# Nanobody variants against a plasmid stabilization system protein

Target, a plasmid stabilization system protein: MKVVWTFEAKKSFNGILGYLMEVWTQKEALAFIDLVEDTIEKIKDNPEMFKVSQYNGASREAHITKHTTMFYRILDELIEVEYFWGNFQNPDKIEKLLS

Starting nanobody, numbered sequentially along the chain: EVQLVESGGGLVQPGGSLRLSCAASGFTFNSSDFIHWVRRAPGKGEELVARISYGDGSTYYADSVKGRFTISADISKNTAYLQMNSLRVEDTAVYYCARFTVIFDSDGSASLIWHWGQGTLVTVSS

Predicted complex (target, then binder):
């Protein structure tokens, strides 16, 4: 399956990487990238493996780490990566971006 | 062919101001880019001075420069800037521009890439 990264997904992903490099190190940023890629590979093999989000009826929540969630949806034959949320972010922001 | 070229360094008296520029060639800054200003004082290691995200405009400043330095970007000129005010002798260093970016692919991969400029010397002295 092809993967589409929305503007908001790229922006929020980069925000998490910036945070990880500011507070931690590049090693943690690279490890986060590896986890996201591994999760996407699993989703490509089984698109419905993660539960549908309570924030809307179409998005699914892939938990990358204890602190980070990737939101995606299945569109025809595509995986659309929509947004990345970390629990170091304001949860009210999630509802705005997914609505 | 990707290049970052710093300019605007020089000799300035304490309390003075300088504006550093970081011009990109071989690519256009985009929403995946972070631009950093890093300085290296004589006999010292590297210090992250400031960072700006092109994606959301968020900024970071080292405590040593907060309130005196401002990082900004001009997308139309493909250039990032560091405005340095109220300069002090301890700000003397070579200042480097560094680009951090992520390349997203339709296979779901994300690759982290760094580019560094050659540096511009800032000397703060009476």
């Amino acid at each position: 399956m092809k993967v589409v990264w929305t503007f908001e997904a790229k922006k929020s992903f980069n925000g998490i990487l910036g945070y990880l490099m500011e507070v931690w190190t590049q090693k943690e940023a690279l490890a986060f990238i590896d986890l996201v890629e591994d999760t996407i590979e699993k989703i490509k093999d089984n698109p419905e493996m993660f539960k549908v989000s309570q924030y809307n009826g179409a998005s699914r929540e892939a938990h990358i780490t204890k602190h980070t969630t990737m939101f995606y949806r299945i569109l025809d034959e595509l995986i659309e990566v929509e947004y990345f949320w970390g629990n170091f972010q304001n949860p009210d922001k999630i509802e705005k971006l997914l609505s | 062919e990707v290049q970052l070229v710093e300019s605007g360094g020089g000799l300035v008296q304490p309390g003075g101001s300088l504006r550093l520029s970081c011009a990109a060639s071989g690519f256009t800054f985009n929403s995946s880019d972070f631009i950093h200003w890093v300085r290296r004082a004589p006999g010292k290691g590297e210090e992250l001075v400031a960072r700006i995200s092109y994606g959301d405009g968020s900024t970071y400043y080292a405590d040593s420069v907060k309130g005196r330095f401002t990082i900004s970007a001009d997308i139309s000129k493909n250039t990032a800037y560091l405005q340095m005010n109220s300069l002090r002798v301890e700000d003397t260093a070579v200042y480097y521009c560094a680009r951090f970016t992520v390349i997203f692919d339709s296979d779901g991969s994300a690759s982290l890439i760094w580019h560094w400029g050659q540096g511009t010397l800032v000397t703060v002295s009476s």

All structures and effects of sequence changes described here are inferred from computational predictions, not measured.

## CDR3 and its neighbouring loops

Step 1. What does S106V+G108M do to the starting nanobody, our first template?

Prediction: The pair is expected to reduce affinity sharply. In the template's CDR3, Ser106 pairs backbone to backbone with target Val3, while Gly108 lies near target Trp5 and Ile40. The variant cannot be placed reliably; added bulk may distort this loop.

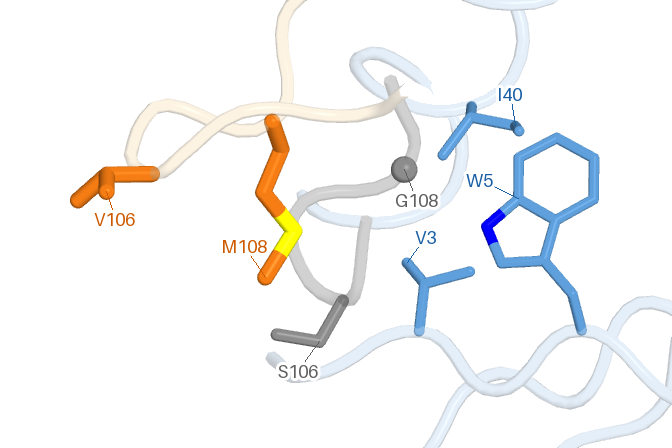
S106V+G108M overlaid on the template's pose, with old side chains gray, new ones orange, and target Val3, Trp5 and Ile40 blue. Here and below, any dashes link polar atoms that lie close in one sampled model; the text follows the consensus of the predictions, so the two can differ.

Step 2. How does S31G+F34V+L112D fare?

Prediction: Greatly reduced affinity is expected, and no dependable binding mode emerges. The template rests Phe34 against target Asn14 and Gly18, and Leu112 against target Leu30 and Ile33. Losing the ring or putting a charge beside nonpolar residues could each be costly.

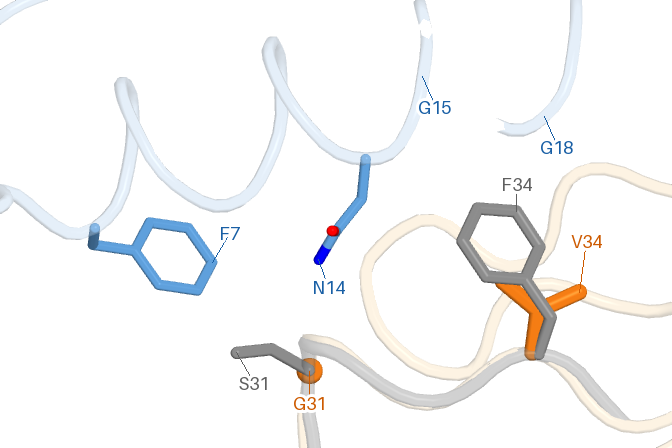
S31G+F34V overlaid on the template's pose, near target Phe7, Asn14 and Gly18.

Step 3. What follows from S53N in CDR2?

Prediction: This replacement is expected to enhance affinity, and it enters the template. Binder Ser53 has no stable contact, whereas the longer asparagine just reaches target Asn14 and Gly15. So light a touch hardly explains the gain.

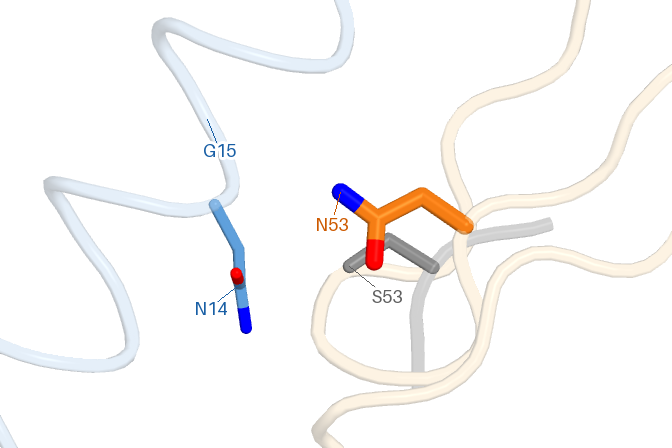
S53N beside target Asn14 and Gly15.

Step 4. What about F100L+S106F?

Prediction: Affinity is expected to fall steeply. The template's Phe100 lies against target Leu17 and Met21, and its Ser106 bonds to the target strand. With no trustworthy model of the variant complex, either replacement could be responsible.

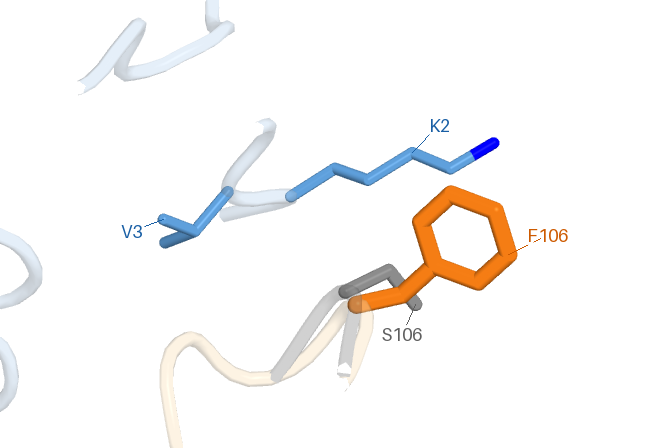
S106F beside target Lys2 and Val3.

Step 5. What does S106E do alone?

Prediction: It is expected to reduce affinity severely, leaving no reliable pose. Glutamate could in principle keep the backbone bond to target Val3, so the loop may depend on serine's small size.

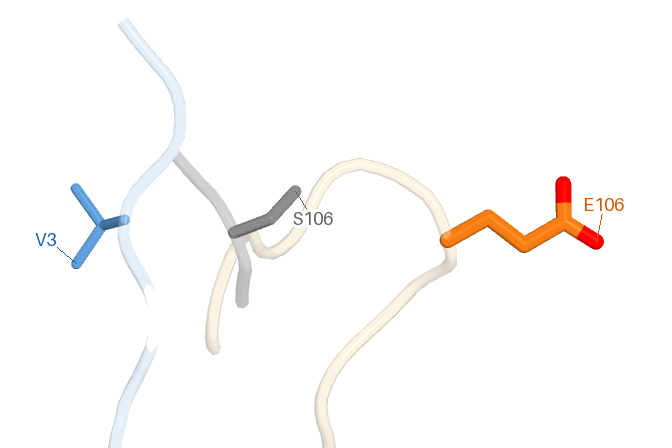
S106E overlaid on the template's pose, beside target Val3.

## Along the target's helices

Step 6. How does S32N+A110V compare with the template?

Prediction: Greatly enhanced affinity is expected, and both replacements carry forward. Binder Asn32 hydrogen-bonds to target Asn14, which serine only grazes. Binder Val110 keeps alanine's contact with target Phe13 and backbone bond to Glu37, and adds packing against Trp5 and Ile33. The binder's Val102 also settles onto target Phe13 and Asn14. The new bond and fuller nonpolar packing may both contribute.

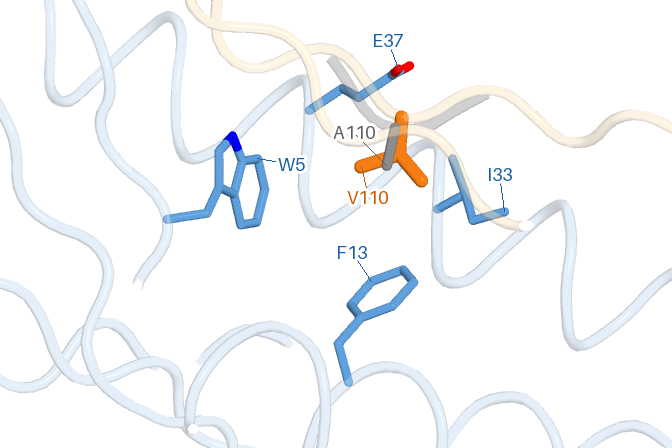
A110V among target Trp5, Phe13, Ile33 and Glu37.

Step 7. What happens with W114E?

Prediction: The change is expected to enhance affinity and joins the template. Binder Trp114 by now only brushes target Gln26, while glutamate hydrogen-bonds to it. A polar partner seems to suit this amide, even though some packing on target Met21, Asn14 and Ile33 is lost.

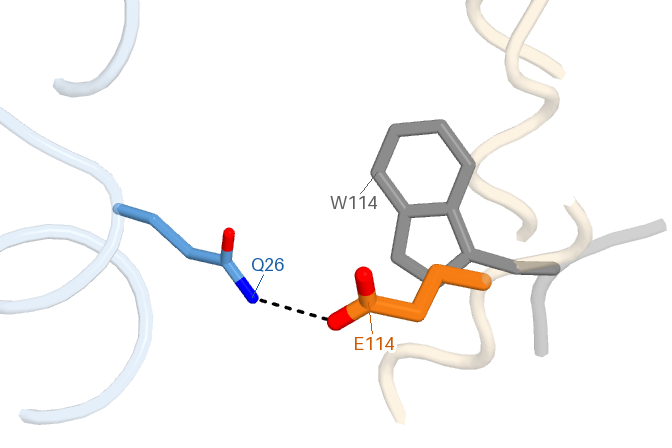
W114E beside target Gln26.

Step 8. Does I52L+F100Y+E114A make a difference?

Prediction: Expected affinity is about the same, so the template stays. Binder Ala114 gives up the hydrogen bond to target Gln26, but binder Tyr100 forms one that phenylalanine cannot, perhaps compensating. Binder position 52 has no lasting target contact either way.

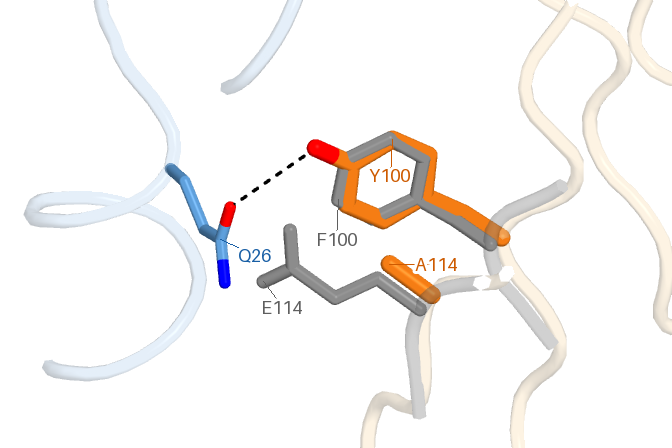
F100Y+E114A around target Gln26.

Step 9. What is the effect of I52L+D107S+E114I?

Prediction: Together they are expected to reduce affinity. Binder Ile114 cannot hydrogen-bond to target Gln26, and binder Ser107 loses aspartate's backbone hydrogen bond with target Lys44. The binder's Asp105 and Ser106 also release the target strand, although its Gly108 gains a bond to target Trp5. This net loss of hydrogen bonds may explain the decline.

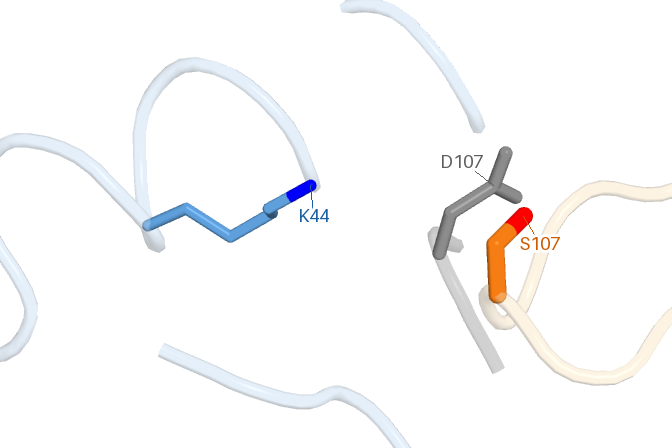
D107S beside target Lys44.

Step 10. Where does S31Q+R51A+D105V lead?

Prediction: Enhanced affinity is expected, making this the new template. Binder Arg51 bonds to the backbone of target Gly18 and leans on Met21 and Glu22; alanine gives up nearly all of that. In exchange, binder His36 and Phe100 pack against target Met21, and framework Leu48 meets target Glu22. Removing the long side chain may let the surfaces close up, but R51A is not tested alone. Binder positions 31 and 105 change little in their contacts.

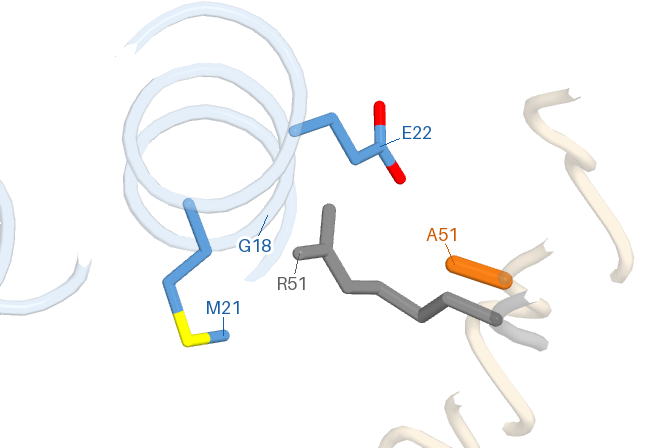
R51A near target Gly18, Met21 and Glu22.

Step 11. What comes of Q31S+V102T+V105D?

Prediction: Affinity is expected to hold roughly steady, and the template is retained. Binder Thr102 trades valine's packing on target Phe13 for a hydrogen bond to Asn14. The other replacements undo part of step 10, suggesting that binder positions 31 and 105 are tolerant, unless the threonine masks a loss.

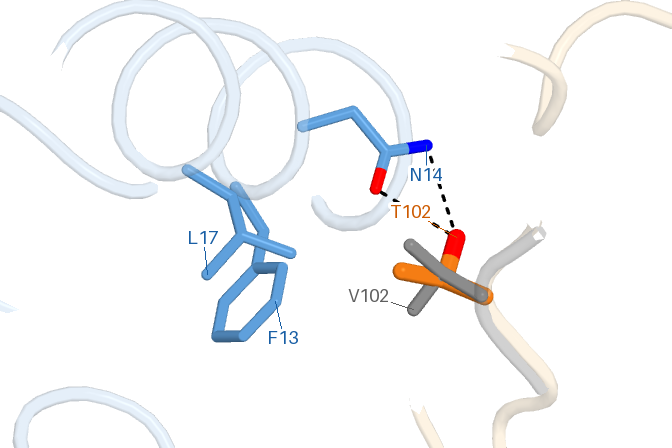
V102T near target Phe13, Asn14 and Leu17.

Step 12. How does the template respond to N32S+F34I+G108D?

Prediction: A large reduction in affinity is expected, with no convincing pose. The binder loses the amide that bonds to target Asn14 and the ring that spans Asn14, Leu17, Gly18 and Met21. Its new Asp108 might also repel target Glu37. These possible costs cannot be separated.

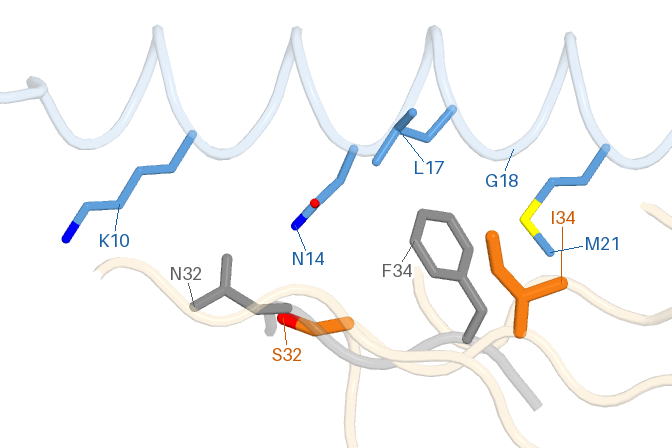
N32S+F34I near target Asn14, Leu17, Gly18 and Met21.

## CDR3 side chains

Step 13. Does F104L matter?

Prediction: It is expected to reduce affinity drastically. The template's Phe104 nestles among target Trp5, Lys10, Phe13 and Asn14, while the variant has no credible placement. Leucine is also nonpolar, so the ring's size and flat shape probably count.

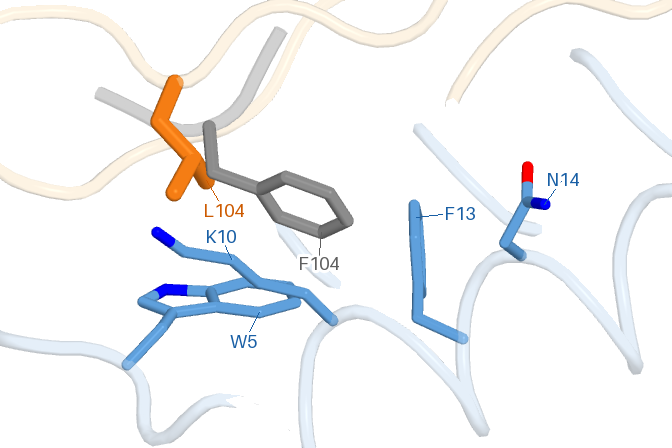
F104L among target Trp5, Lys10, Phe13 and Asn14.

Step 14. And S109T?

Prediction: Essentially unchanged affinity is expected, and the template keeps serine. Both side chains merely skim target Trp5 and Glu37, so the added methyl apparently finds little to do.

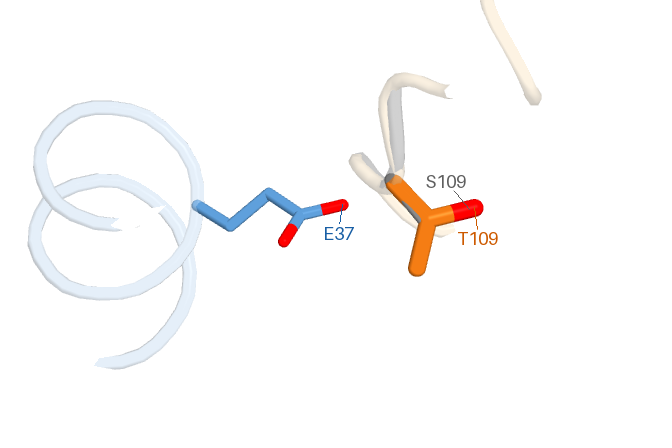
S109T beside target Glu37.

Step 15. What does L112K bring?

Prediction: The lysine is expected to reduce affinity greatly. It keeps leucine's contact with target Leu30, reaches Ile33 and forms a salt bridge with Asp34. However, the nanobody shifts: its Asn32 loses the bond to target Asn14, and its Phe34 leaves target Asn14 and Gly18. The new contacts seem not to repay that loosened CDR1 grip.

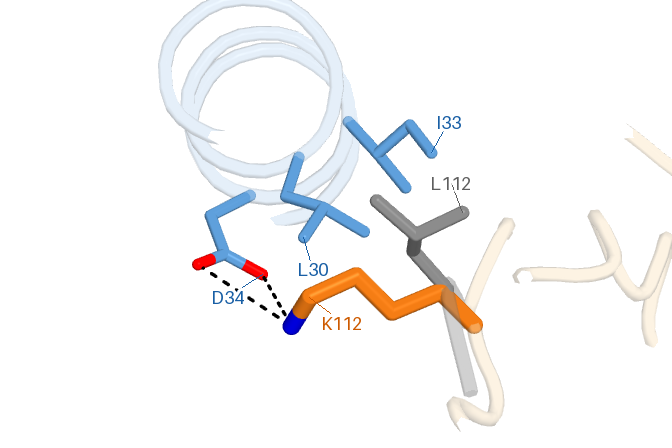
L112K near target Leu30, Ile33 and Asp34, with the old binder overlaid on the new pose.

Step 16. How does D107E turn out?

Prediction: Reduced affinity is expected, so aspartate stays. The backbone hydrogen bond with target Lys44 survives, but binder Val105 loses its bond to target Trp5, and binder Phe104 slips off target Asn14. Extra length may unsettle the loop even when charge is conserved.

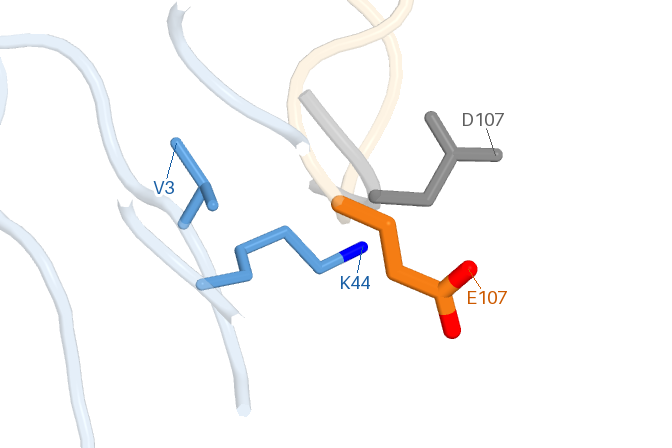
D107E near target Val3 and Lys44.

## The whole interface

The best design is the template from step 10, S31Q+S32N+R51A+S53N+D105V+A110V+W114E relative to the start. Its interface is modelled with confidence, and its predicted affinity is much enhanced.

Final sequence: EVQLVESGGGLVQPGGSLRLSCAASGFTFNQNDFIHWVRRAPGKGEELVAAINYGDGSTYYADSVKGRFTISADISKNTAYLQMNSLRVEDTAVYYCARFTVIFVSDGSVSLIEHWGQGTLVTVSS

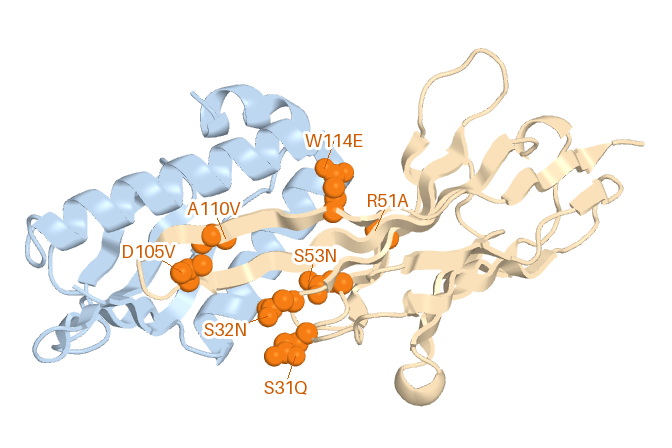
The final complex, with the target pale blue, the binder pale orange and side chains that differ from the start as orange spheres.

The predictions favor a CDR3 that holds target Val3 and Trp5 through its backbone and covers the nonpolar surface nearby. On the binder, that means a small serine at 106, aspartate at 107, an aromatic ring at 104 and leucine at 112, probably with valine at 110 and glycine at 108.

Along the target's helices, they favor binder Asn53 and a hydrogen-bond partner for target Gln26, such as binder Glu114. Combined replacements also support binder Asn32 facing target Asn14, binder Phe34 over target Gly18, and a small residue at binder position 51.

They weigh against shrinking the binder's Phe104, putting a charge at its position 112, or enlarging its residues 106 to 108.